The target is the quinol monooxygenase YgiN from Variovorax.

Target sequence: MKRMIRYRLKADCVAENERLAAAVYEELRRVRPAGLRYATFRLDDGVSFVHLVSYEENTATDTLTSLASFKAFTAGVRDRCEDPPVTTELKEIGSYGFFDR

Starting antibody Fv, with heavy (HC) and light (LC) chains each numbered sequentially: VH: EVQLQESGPSLVKPSQTLSLTCSVTGDSVTTNFWSWIRKFPGNKLEYMGYISRSGRTAYHPSLKSRISITRDTSKNQYYLQLNSVTTEDTATYYCASLNSGVWGAGTTVTVSS VL: DIVLTQSPATLSVTPGDSVSLSCRASQSLDWDLHWYQQKSHESPRLLIKYVDQLESGIPSRFSGSGSGTDFTLSINSVETEDFGMYFCQQSLTPLYTFGGGTKLEIK

Predicted starting complex, target first:
Amino acid sequence: MKRMIRYRLKADCVAENERLAAAVYEELRRVRPAGLRYATFRLDDGVSFVHLVSYEENTATDTLTSLASFKAFTAGVRDRCEDPPVTTELKEIGSYGFFDR
Amino acid sequence: EVQLQESGPSLVKPSQTLSLTCSVTGDSVTTNFWSWIRKFPGNKLEYMGYISRSGRTAYHPSLKSRISITRDTSKNQYYLQLNSVTTEDTATYYCASLNSGVWGAGTTVTVSS
Amino acid sequence: DIVLTQSPATLSVTPGDSVSLSCRASQSLDWDLHWYQQKSHESPRLLIKYVDQLESGIPSRFSGSGSGTDFTLSINSVETEDFGMYFCQQSLTPLYTFGGGTKLEIK
């Protein structure tokens, strides 16, 4: 399963969003869950963000939601946004250096 | 404290336009995103659509040809307009901010001749 | 549309019983599942966001769990004020949808 989450923040929420996201990556490096691939990008407008998430076959879907840092990130994410976050299902048509085996 | 209150007619005839107003207090209509949701007889909830902080709208596909959500920043209100109503549009209509968990009290609209 | 199927449609219990309400999604939801309570003549009230995050002011006897397509709202030791309708809601896509609801009623 592969998904993209895109959202645009209120300008004064960018620093907080990045701090909360950084905490998620700190916890992920410690826990090192198998089968999860996760990346976060800030776009050139300085306020838009894209998250890519991928679960390998048979990976538990609660891998992110079980993390305390992820709960802290999601608790206020919609309040930080100008528009609601949008999740899009992705069909992989190629990968190099990301999802390839 | 954010409060939402719906207002509008309780009875609308078939083929007419249903127009509802949501009055927002405790927040600006431009600083949150605002939804219209309706509850049919039998307790089924339908998410009708929203207007975002930036003024962008999104609508349920089954309603896209008939629905409009707009706002007026000077009155701190946002609106639902539903054209060409039928008896199947009889419902309790709520304005809401789902990210805040705040809903209006709801207004019951009956579509009947 | 993402269809949310709630079961049972009605659950009759005595105060003090513990209960579980089911919500099944037509496609996998990561964290984008929320629970609402609606009592008679009241507006819906958010209980739980993002599967298992209890909203401020909600009693700790409410809890959420689940992943993928299967989600559960649990009420440990039902109190008389808990009777009413319960809805799950998805926020994976901007066209949010609600489940058909479970009515929790006194036996």

All structures and effects described here come from computation, not experiment.

The first design combines HC S54H with LC D32S and, put simply, is predicted to stick to the target less tightly than the start. HC S54, in CDR-H2, hydrogen-bonds to target D83. The histidine turns to target E82 instead, while neighboring HC R53 loses its backbone hydrogen bond to that residue. LC D32 only grazes target T87, so the disturbed heavy-chain loop is the likelier culprit.

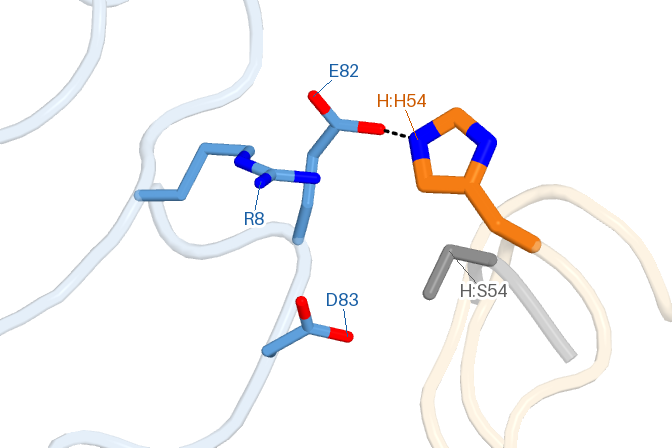
HC S54H near target R8, E82 and D83, with the old side chain gray, the new one orange and the target's residues blue. In every panel, a dashed line is a polar contact in that particular model; some don't hold up in repeat predictions, and the text doesn't count them.

The LC Y96F mutant should, by prediction, bind less avidly than the incumbent, which is still the starting antibody. This CDR-L3 tyrosine hydrogen-bonds to target R78. Phenylalanine rests against the arginine but has no hydroxyl, which suggests that the polar tip matters.

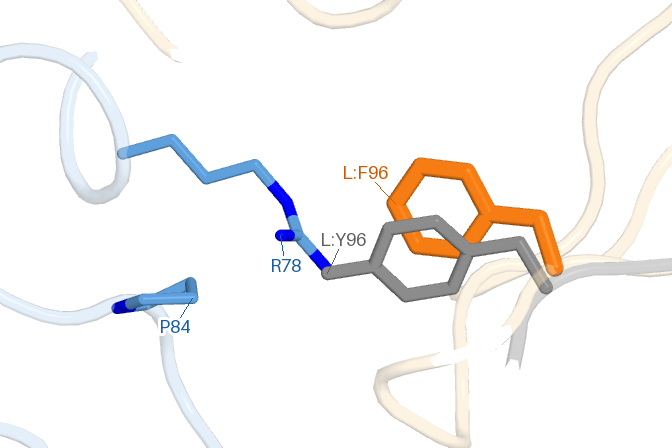
LC Y96F beside target R78 and P84.

The design with HC R53K, HC R56W and LC S91N is computed to be affinity-lowering. The lysine preserves the contacts with target C81 and E82, and LC 91 remains marginal. The clearest loss is the salt bridge from HC R56 to target D83, which tryptophan cannot replace.

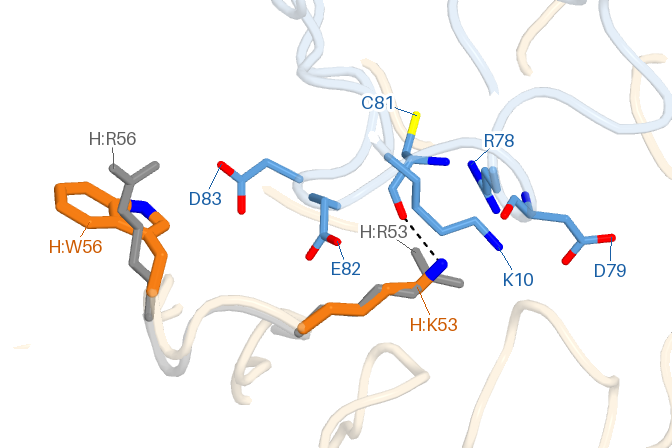
HC R53K and R56W with target K10, C81, E82 and D83.

From what the model says, LC S91D, L92I and P94D together likely enhance binding, and this design becomes the incumbent. In CDR-L3, S91 hardly reaches target R78, whereas aspartate forms a salt bridge with it. LC I92 gives up contact with target R3 but keeps the backbone pairing with T87 on the target's strand, and LC D94 lies against target V86 as the proline did. The new charge pair is the obvious explanation, though the swaps arrive together.

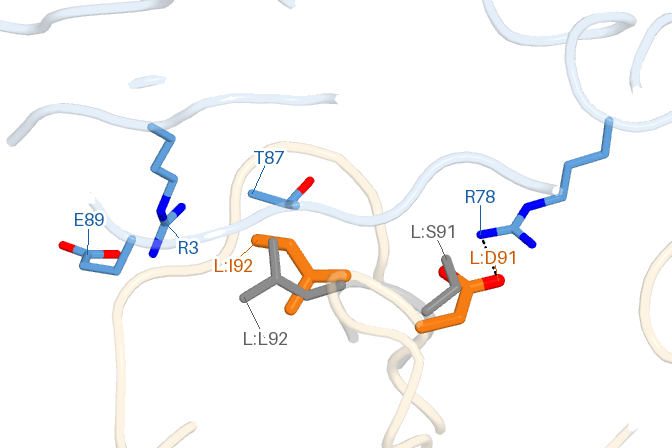
LC L92I and S91D with target R3, R78 and T87.

The model suggests that LC D30E with L95V leaves affinity higher than before, and both are carried forward. In CDR-L1, glutamate retains the salt bridge to target R3, and its extra methylene lets it hydrogen-bond to target Y55 and lean on T61. LC 95 has no lasting target contact before or after, so the longer reach probably accounts for the gain.

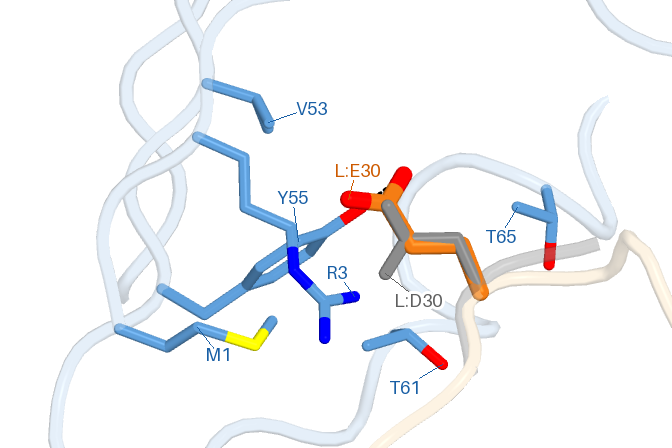
LC D30E among target R3, Y55 and T61.

Seemingly, predicted affinity falls below the incumbent's with HC R53L, LC S28R and LC I92A. Leucine relieves a like-charge pairing with target K10 but cannot hydrogen-bond to the backbone of target R78 and C81 as HC R53 does. LC R28 gains surface contact while placing a positive charge beside target R3, and LC A92 loses side-chain contact with target T87. Any of these could contribute.

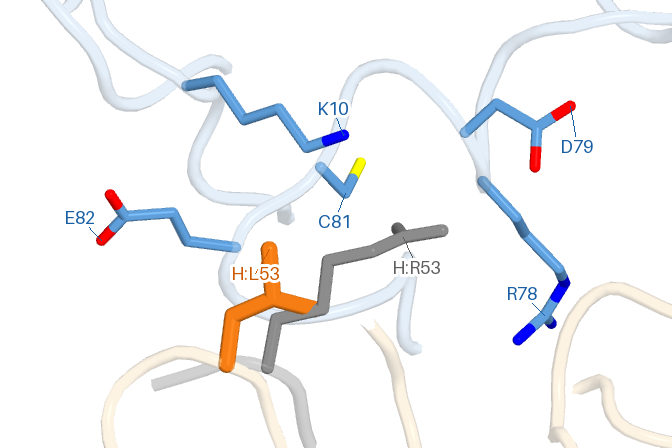
HC R53L near target K10, R78, C81 and E82.

Put simply, LC W31Q with Y96Q is expected to loosen the antibody's hold. LC W31 lies across target T65, F70, K71 and T74, a helical patch. Glutamine still touches T65 and F70 and adds a hydrogen bond to T74. LC Q96, however, forfeits the hydrogen bond to target R78, and the earlier phenylalanine result makes that a plausible cause.

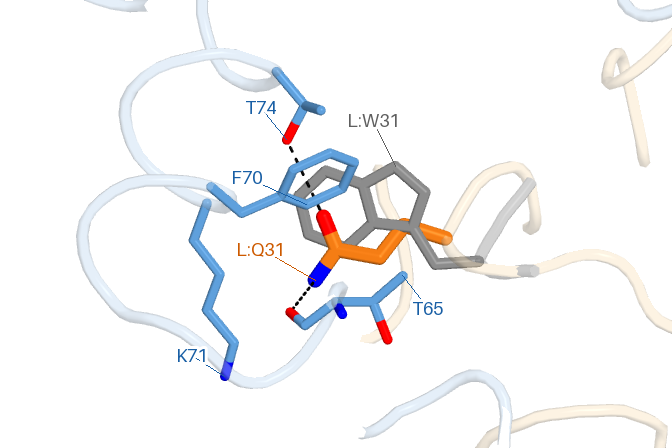
LC W31Q against target T65, F70, K71 and T74.

The LC E30V and D91S mutant should bind less avidly than the incumbent, according to the model. Valine keeps only the contact with target T61, abandoning R3 and Y55. Serine can hydrogen-bond to target R78 but offers no countercharge. Both target arginines thus lose a salt bridge, and we cannot separate the costs.

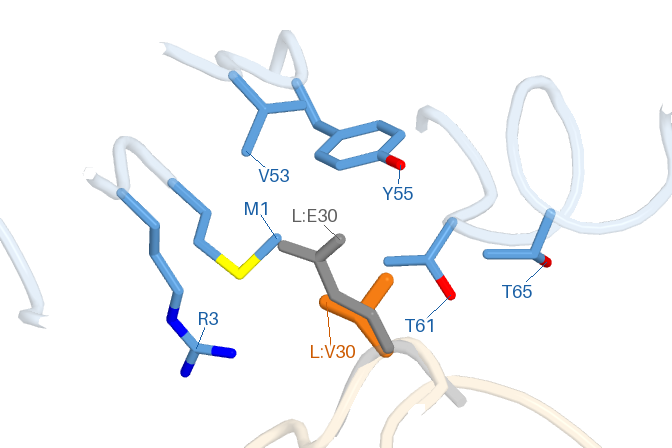
LC E30V with target R3, Y55 and T61.

The design carrying HC S52N, HC N99R and LC S28D is computed to be strongly affinity-lowering. This is despite new salt bridges from HC R99, in CDR-H3, to target D79 and from LC D28 to target R3. HC N52 still bonds to target D83, but HC S54 no longer does, and HC R53 loses hydrogen bonds to the backbone of target R78 and E82. Perhaps the larger side chains displace CDR-H2, although the contacts do not fully explain so large a drop.

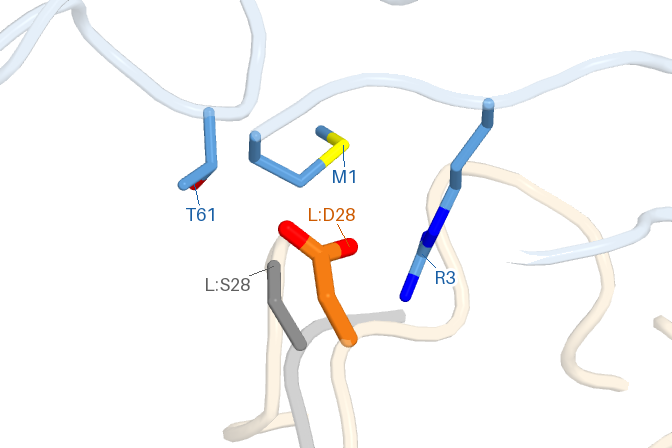
LC S28D beside target M1, R3 and T61.

From what the model says, HC N99Y with LC Q53D likely has little effect on binding, and the incumbent stays. Tyrosine keeps the asparagine's contact with target R78 but drops its hydrogen bond to D79. LC Q53, in CDR-L2, only brushes target K71 and A75 in the incumbent, and aspartate makes no stable contact. Both positions appear tolerant, unless their effects cancel.

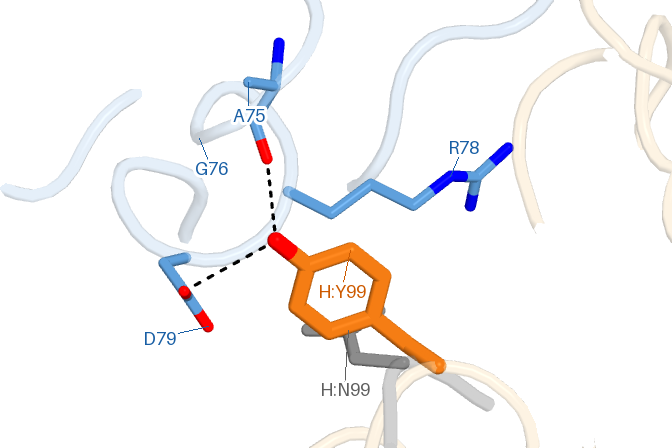
HC N99Y near target R78 and D79.

The model suggests that LC W31N raises affinity, making this design the incumbent. Asparagine touches only target T65, giving up the tryptophan's contacts with F70, K71 and T74, while LC Y50 gains a hydrogen bond to the backbone of target T74. Removing the bulky ring may let the light chain settle against the helix. This also strengthens the suspicion that LC Y96Q was the liability in the glutamine pair.

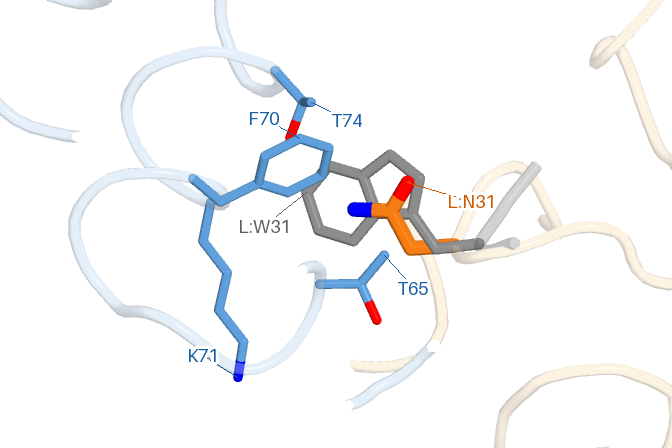
LC W31N facing target T65, F70, K71 and T74.

With HC S54Y, LC S28W and LC Y96W, modelled affinity seems lower than the incumbent's. The new rings all find something to touch: HC Y54 meets target R8 and E82, LC W28 spreads over target M1, Y55 and T61, and LC W96 rests on target R78. But the hydrogen bonds from HC 54 to target E82 and D83 and from LC 96 to target R78 disappear, and the added surface apparently does not compensate.

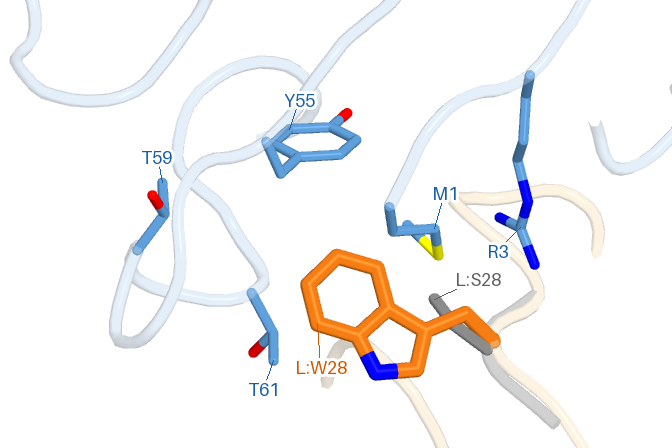
LC S28W with target M1, R3, Y55 and T61.

Put simply, LC L29Q with D94G is predicted to make the antibody stick less tightly. Leucine scarcely meets target R3, and the glutamine gains a backbone-mediated hydrogen bond with target T61. Glycine largely surrenders the contact with target V86, and LC D91 loses its backbone-mediated bond with target R78. A floppier CDR-L3 could be responsible, as could losing a leucine that may support CDR-L1.

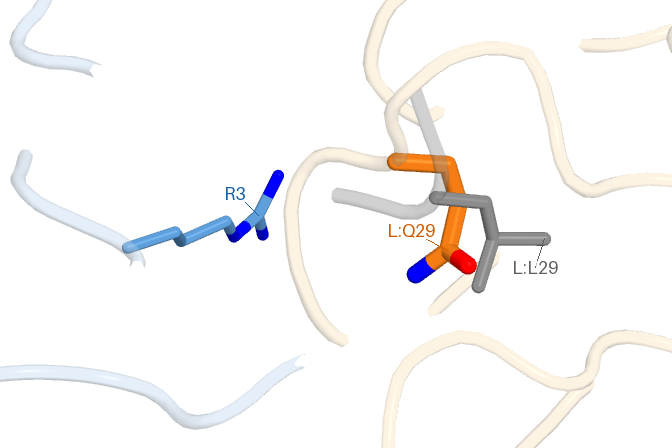
LC L29Q near target R3.

The HC S54Y, LC S28T and LC Y96I mutant should also bind less avidly, going by the prediction. Tyrosine hydrogen-bonds to target R8 and E82 here, and threonine adds a hydrogen bond to target R3. Yet target D83 loses its bonds to HC 52 and 54, HC Y50 parts from target P84, and LC I96 leaves target R78 altogether. The new bonds seem a poor exchange for the established ones.

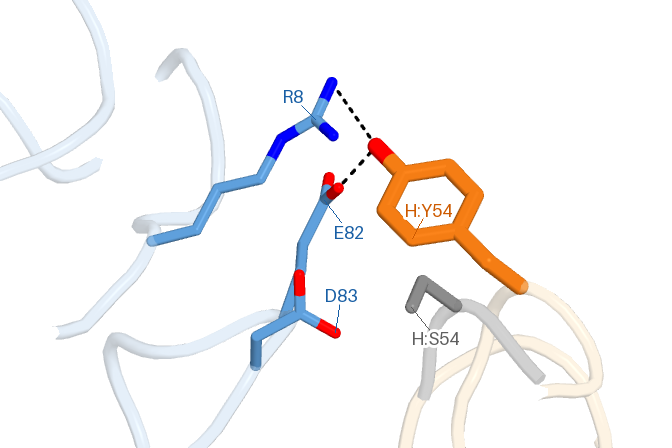
HC S54Y with target R8, E82 and D83.

Variant LC D91G comes out of the calculation as affinity-lowering. The backbone-mediated bond with target R78 survives, but the salt bridge and side-chain contact go, as do hydrogen bonds from LC Y50 to target T74 and LC I92 to target T87. This lone swap supports a real role for the aspartate, though glycine's flexibility may add to the cost.

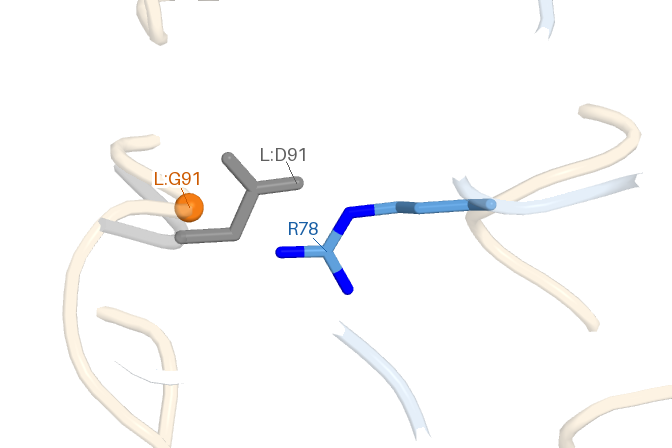
LC D91G beside target R78.

The best design overall carries LC D30E, W31N, S91D, L92I, P94D and L95V with an unchanged heavy chain. It is predicted to bind far better than the start, with a confidently modelled interface.

Final sequence: VH: EVQLQESGPSLVKPSQTLSLTCSVTGDSVTTNFWSWIRKFPGNKLEYMGYISRSGRTAYHPSLKSRISITRDTSKNQYYLQLNSVTTEDTATYYCASLNSGVWGAGTTVTVSS VL: DIVLTQSPATLSVTPGDSVSLSCRASQSLENDLHWYQQKSHESPRLLIKYVDQLESGIPSRFSGSGSGTDFTLSINSVETEDFGMYFCQQDITDVYTFGGGTKLEIK

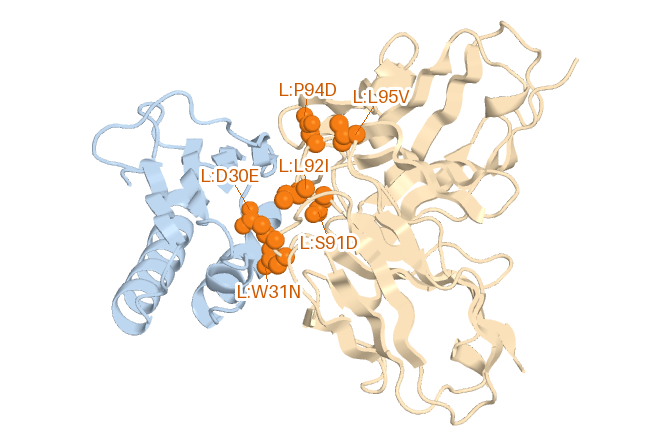
The final complex, with the target pale blue, the antibody pale orange and the side chains that differ from the start as orange spheres.

For this target, the predictions favor well-placed charged and polar groups over bulk. Target R78 is best met by aspartate at LC 91 and tyrosine at LC 96, and target R3 by a glutamate at LC 30 long enough to reach Y55 as well. Asparagine is preferred to tryptophan at LC 31, facing the target's helical patch. LC I92 maintains backbone pairing with target T87, LC D94 covers target V86, and LC D52, never varied, pairs with target K71.

On the heavy chain, the favored arrangement holds the target's C81 to P84 loop with small serines at HC 52 and 54, arginines at HC 53 and 56, and the aromatic rings of HC F33 and Y50. The changes to avoid are enlarging those serines, removing the hydroxyl at LC 96, neutralizing the partners of the target's arginines, and putting glycine into CDR-L3, though several of these appear only in combination. An extra salt bridge or ring is not expected to pay when it comes at the expense of the hydrogen bonds around target R78 and D83.